# Reviewing an antibody Fv against bacterial FlhF

An arginine stood out on this face of the flagellar biosynthesis regulator FlhF, offering a charged tip and a long hydrocarbon stem beside nonpolar helical residues.

Target sequence: MFNNPLKAYQAVESATLDGRALEASLLIKSAARMAAVQQNWDAPEREAMLDESLRYNLRLWTVFQAEMANKDNPIPAEIKRNLLSLSAFVDKRTFEAISYPEPAKLDILIAINRNIAAGLQPVSNSAVAP

Starting Fv: VH: EVKLQQSGAELARPGTSVKLSCKASGYILGFYLMQWIKQRPGQGLEWIGAVLSAFEVLRFSQKFKGKATLTADKSSSTAYMQLSSLSSEDSAVYFCARSSPLSLGGGITGMDYWGQGTSVTVSA VL: DIVMTQSQKFMSTSIGDRVSITCKASQNVGNSVAWYQQKPGQSPKLLIYSASTRYTGVPDRFIGSESGTDFTLTISNMQSEDLADYFCQQLYSWPRAFGAGTKLELK

All structures and mutation effects were computed predictions, not measurements. Numbering ran sequentially along each chain; binder residues are marked VH or VL, and unmarked residues belong to the target. Each variant was built on and compared with the reference, the best design up to that point.

## VH E to D at position 56

VH E56 formed a salt bridge with R33, close to the like-charged E52. Shortening it was expected to hurt. No reliable binding arrangement emerged; aspartate may have reached R33 poorly from this geometry.

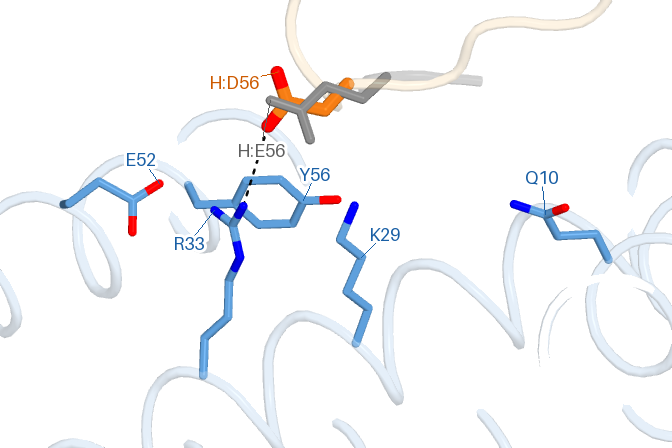
VH E to D at position 56 near R33 and E52, with the old side chain gray, the new orange and target residues blue. These views use one predicted model apiece and draw its polar contacts as dashes; the text goes by what most predictions agree on, which may be fewer bonds.

## VH F to D at position 55; VL T to Y at 56 and L to H at 91

VH F55 lay against L26, Y56, R59, L60 and V63, VL T56 hydrogen-bonded to D72, and VL L91 grazed G19. Together the mutations were expected to hurt, and placement became uncertain. Burying a charge where the ring had been was one plausible cause.

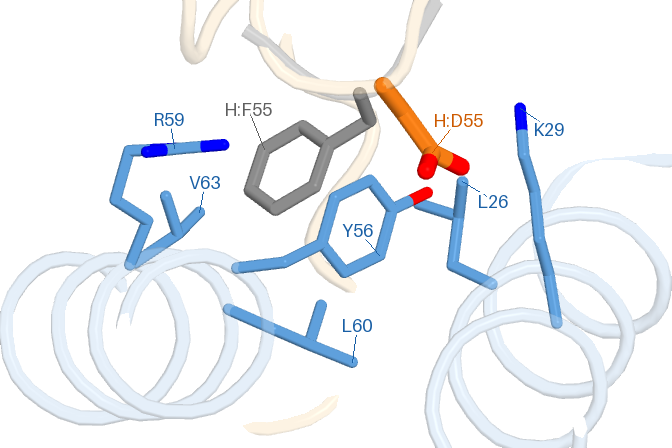
VH F to D at position 55, overlaid on the earlier pose beside L26, L60 and V63.

## VH F to A at position 31

VH F31 rested against R59, T62 and V63. Alanine was expected to hurt and gave no dependable complex, probably because a methyl group could not cover that helical surface.

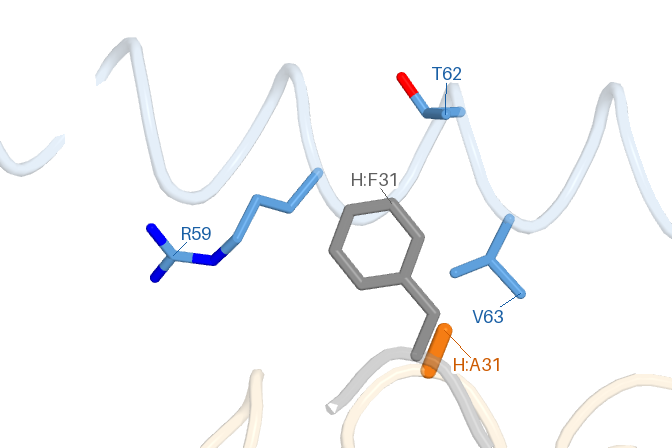
VH F to A at position 31, with R59, T62 and V63.

## VH I to R at position 108

VH I108 touched G19. Arginine was expected to make little difference and was not kept. It found no stable partner, while a shift removed the contacts of VH F31 with T62 and VL Y55 with D72. The isoleucine apparently contributed little.

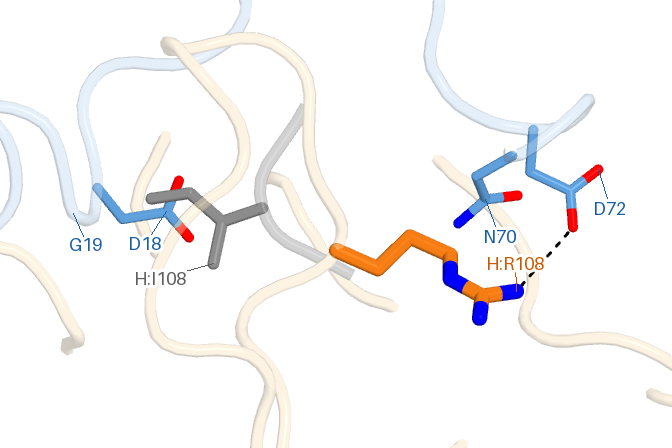
VH I to R at position 108, near G19 and D72.

## VH E to N at position 56

This mutation neutralized the VH glutamate paired with R33. It was expected to hurt badly, and the Fv could not be placed reliably. Attraction to R33 seemingly mattered more than repulsion from E52.

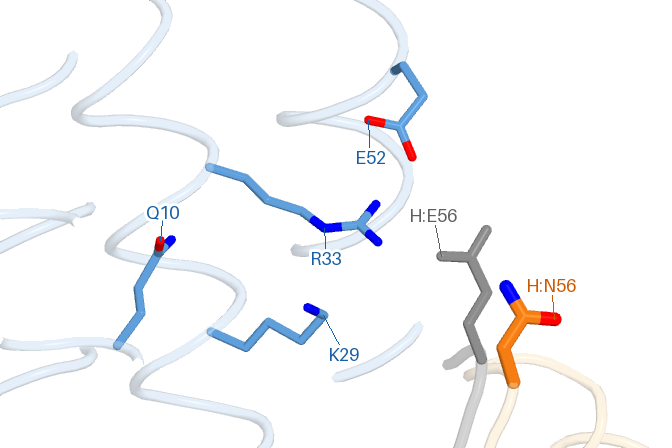
VH E to N at position 56, with K29, R33 and E52.

## VH Y to L at position 32, E to S at 56 and L to A at 104

VH Y32 brushed E67, VH E56 paired with R33, and VH L104 nestled among F64, M68, I75 and L83. The combination was expected to hurt greatly. No convincing complex formed, perhaps because a salt bridge and nonpolar bulk disappeared together.

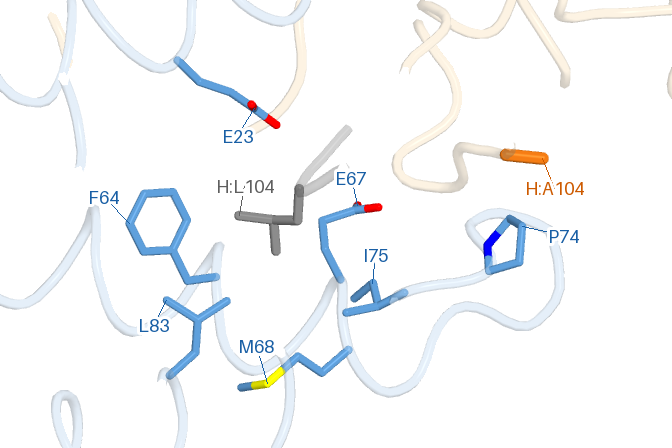
VH L to A at position 104, overlaid on the earlier pose among F64, M68, I75 and L83.

## VL Y to F at position 49

The framework residue VL Y49 hydrogen-bonded to the D72 backbone. Removing its hydroxyl was expected to help, and this variant became the reference. Phenylalanine leaned against D72; possibly the hydrogen bond had not repaid the cost of stripping water from the hydroxyl.

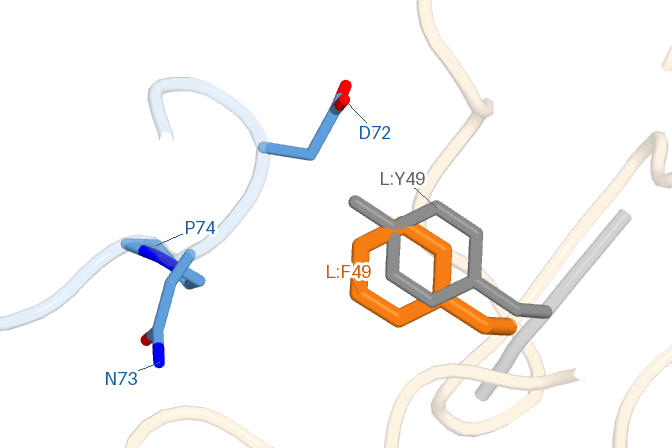
VL Y to F at position 49, beside D72, N73 and P74.

## VH Y to L at position 32

VH Y32 now only skimmed A66. Leucine was expected to hurt. It made no consistent contact, and the Fv shifted, gaining packing at E67 and P74 but losing it at T62, along with a hydrogen bond to N73. The ring may have supported the surrounding loops.

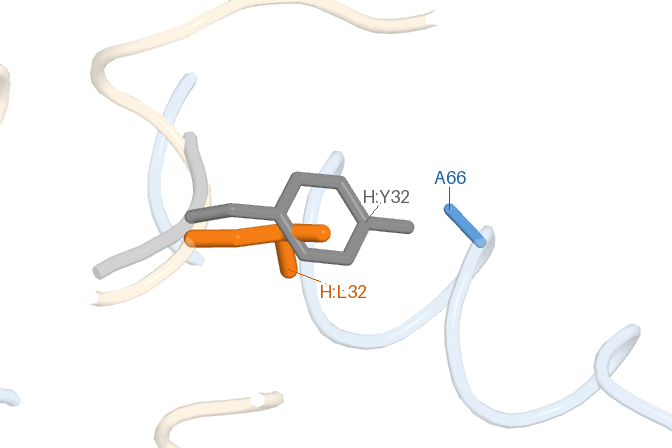
VH Y to L at position 32, near A66.

## VH A to D at position 54

VH A54 made a backbone hydrogen bond with R59. Aspartate was expected to help and was carried forward. It kept that bond and added packing and a salt bridge with R59, suggesting useful charge complementarity. The Fv also moved, bringing VH L52 to L26, VH L102 to E67 and VH G107 to N73.

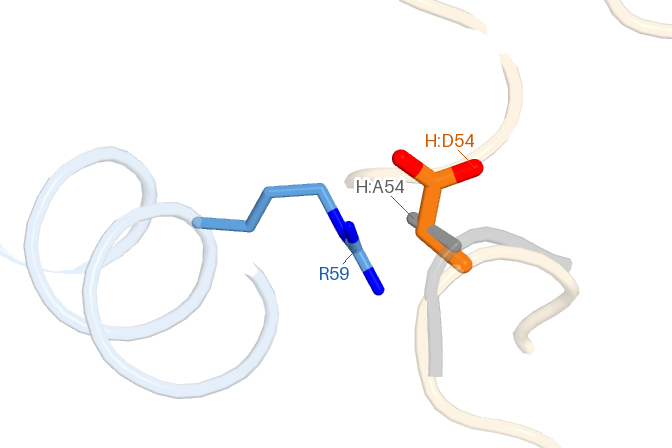
VH A to D at position 54, with R59.

## VH L to Y at position 52, F to L at 55 and S to D at 103

VH L52 touched L26, VH F55 covered the patch around L60, and VH S103 hydrogen-bonded to E23 and N73. These mutations were expected to hurt severely, leaving the arrangement unresolved. An acid facing E23 and disrupted packing were both possible causes.

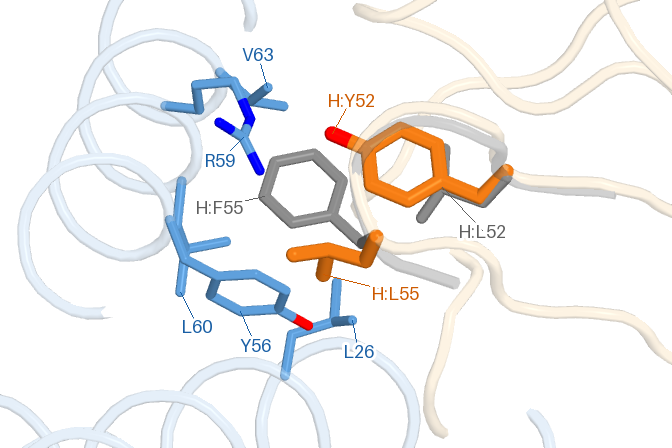
VH F to L at position 55 and L to Y at 52, overlaid on the earlier pose near L26 and L60.

## VH I to K at position 108

In this reference, VH I108 had no lasting target contact. Lysine was expected to hurt. It just reached A21, which probably failed to offset packing lost elsewhere at R59, L26 and V63.

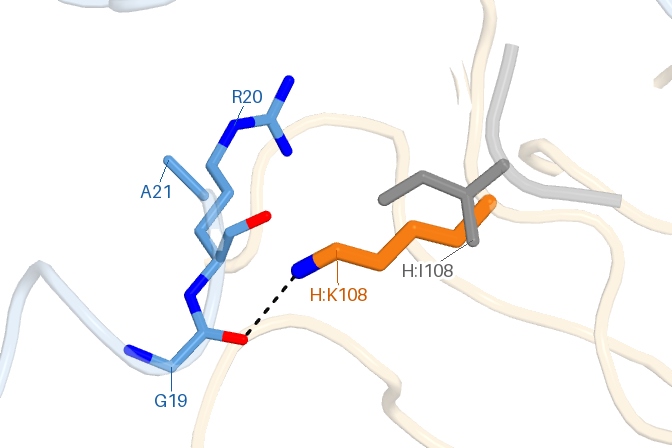
VH I to K at position 108, beside G19, R20 and A21.

## VH Y to R at position 32

VH Y32 still lightly touched A66. Arginine was expected to hurt considerably. It gained a salt bridge with E67, but VH F31 left R59 and VH L52 left L26. As with leucine, losing the ring seemed to disturb contacts elsewhere.

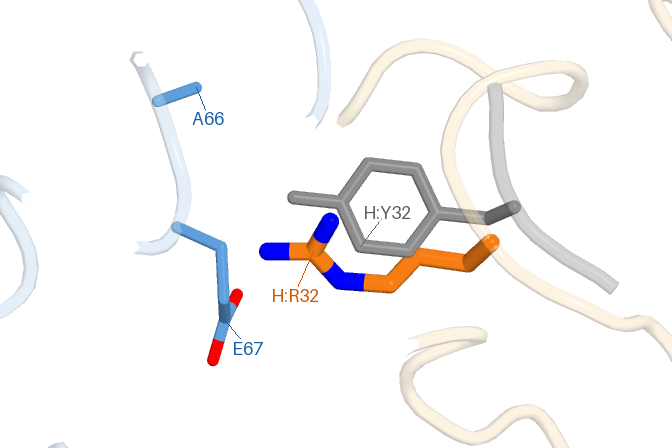
VH Y to R at position 32, with A66 and E67.

## VH L to P at position 102, G to T at 107 and I to K at 108

VH L102 contacted E23, V63, F64 and E67, VH G107 made a backbone hydrogen bond with N73, and VH I108 lacked a regular partner. The set was expected to help, and all three entered the reference.

In a shifted pose, VH P102 met E23 and L26, VH T107 grazed D72 and P74, and VH K108 lay along R20. VH S103 gained a backbone hydrogen bond with R20 and joined VH P101 against E67, while some packing at R59, T62 and L22 disappeared. Since lysine alone had been unfavorable, the benefit likely depended on the reshaped loop, though no single mutation could be credited.

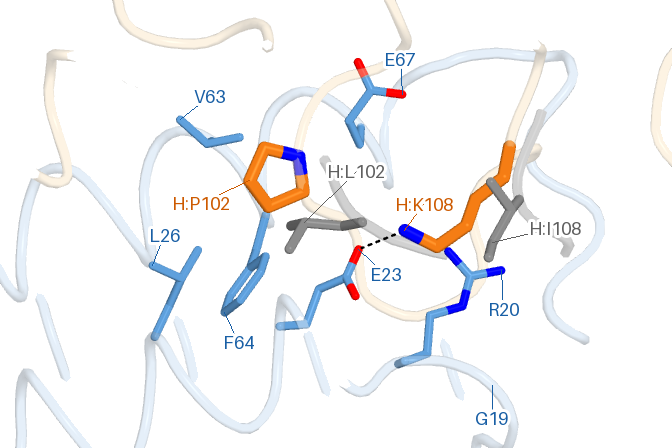
VH L to P at position 102 and I to K at 108, with R20, E23 and L26.

## VH D to E at position 54, L to K at 104 and G to R at 106

VH D54 now retained only its backbone hydrogen bond with R59, and VH G106 made one with R20. VH L104 sat among W61, F64, L83, I116 and L120. Changing all three was expected to hurt badly and yielded no trustworthy pose. Charge in that nonpolar pocket was a likely contributor, though it was not tested alone.

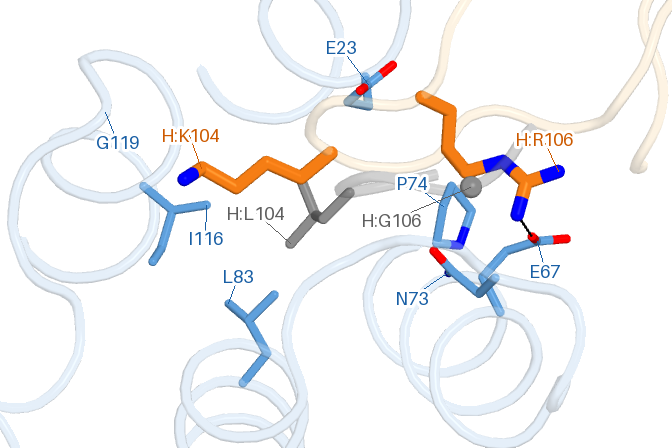
VH L to K at position 104 and G to R at 106, with E23, L83 and I116.

## VH P to V at position 101, P to D at 102 and G to P at 105

VH P101 touched E67, VH P102 met E23 and L26, and VH G105 skirted R20, N73, P74 and I75. This combination was expected to hurt greatly. Its placement was uncertain; altered backbone preferences or an acid beside E23 might have been responsible.

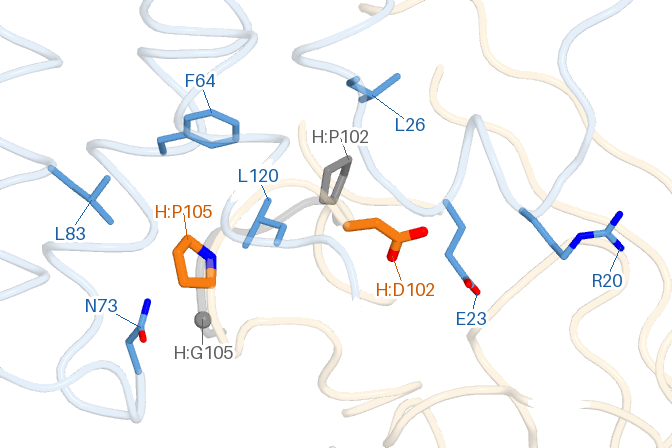
VH G to P at position 105 and P to D at 102, with R20, E23 and L26.

## VH S to G at position 103

VH S103 lay against E67 and made backbone hydrogen bonds with R20 and E23. Glycine was expected to hurt severely. Of those contacts only the E23 bond survived, and VH E56 lost a salt bridge with K29, although VH L33 regained L22. Extra flexibility may have loosened the loop.

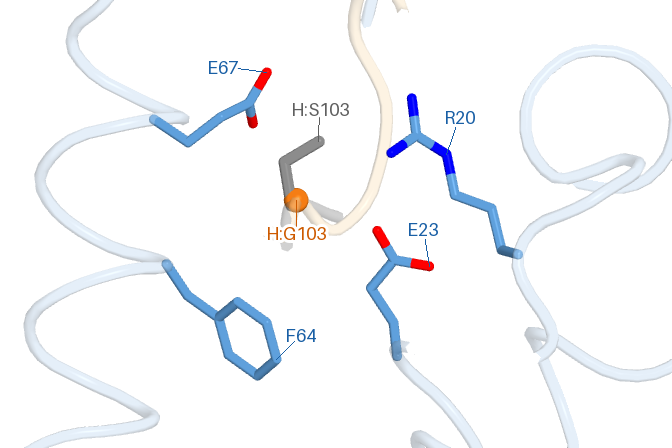
VH S to G at position 103, near R20, E23 and E67.

## VH E to D at position 56, revisited

VH E56 now paired with both K29 and R33. Aspartate was expected to neither help nor hurt, so the reference stood. It kept the R33 bridge and made a backbone hydrogen bond with K29, while VH F31 regained T62. Unlike the starting pose, this one apparently accommodated the shorter acid.

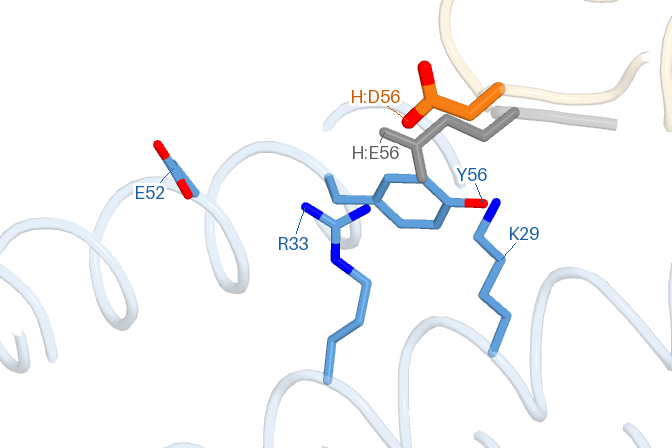
VH E to D at position 56, with K29 and R33.

## What the predictions favored

The best design combined VL Y to F at position 49 with VH A to D at 54, L to P at 102, G to T at 107 and I to K at 108. Together these were expected to help greatly over the start, and the interface was confidently predicted.

Final Fv: VH: EVKLQQSGAELARPGTSVKLSCKASGYILGFYLMQWIKQRPGQGLEWIGAVLSDFEVLRFSQKFKGKATLTADKSSSTAYMQLSSLSSEDSAVYFCARSSPPSLGGTKTGMDYWGQGTSVTVSA VL: DIVMTQSQKFMSTSIGDRVSITCKASQNVGNSVAWYQQKPGQSPKLLIFSASTRYTGVPDRFIGSESGTDFTLTISNMQSEDLADYFCQQLYSWPRAFGAGTKLELK

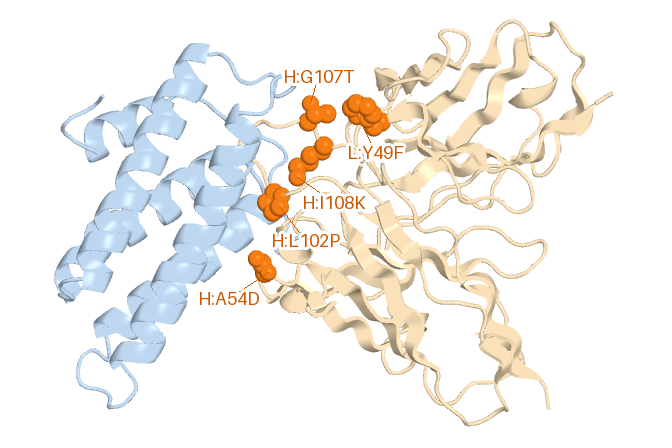
The whole final complex, with the target pale blue, the binder pale orange and side chains changed from the start as orange spheres.

The predictions favored two nonpolar anchors: VH F55 against the L26, L60 and V63 patch, and VH L104 in the pocket around F64. Both were mutated only in combinations, so their importance was inferred partly from contacts. Around them, the preferred residues were acids at VH 54 and 56, facing R59, K29 and R33, aromatic rings at VH 31 and 32, and phenylalanine at VL 49. Near R20 and E23, the models favored keeping VH S103 and taking VH P102, T107 and K108 as a set.

They argued against neutralizing VH 56, placing glycine at VH 103, trading the VH 32 ring for a salt bridge and, less certainly, charging either anchor. Aspartate at VH 56 and lysine at VH 108 fared differently as their surroundings changed, so a rejected mutation could merit another look after the pose moved.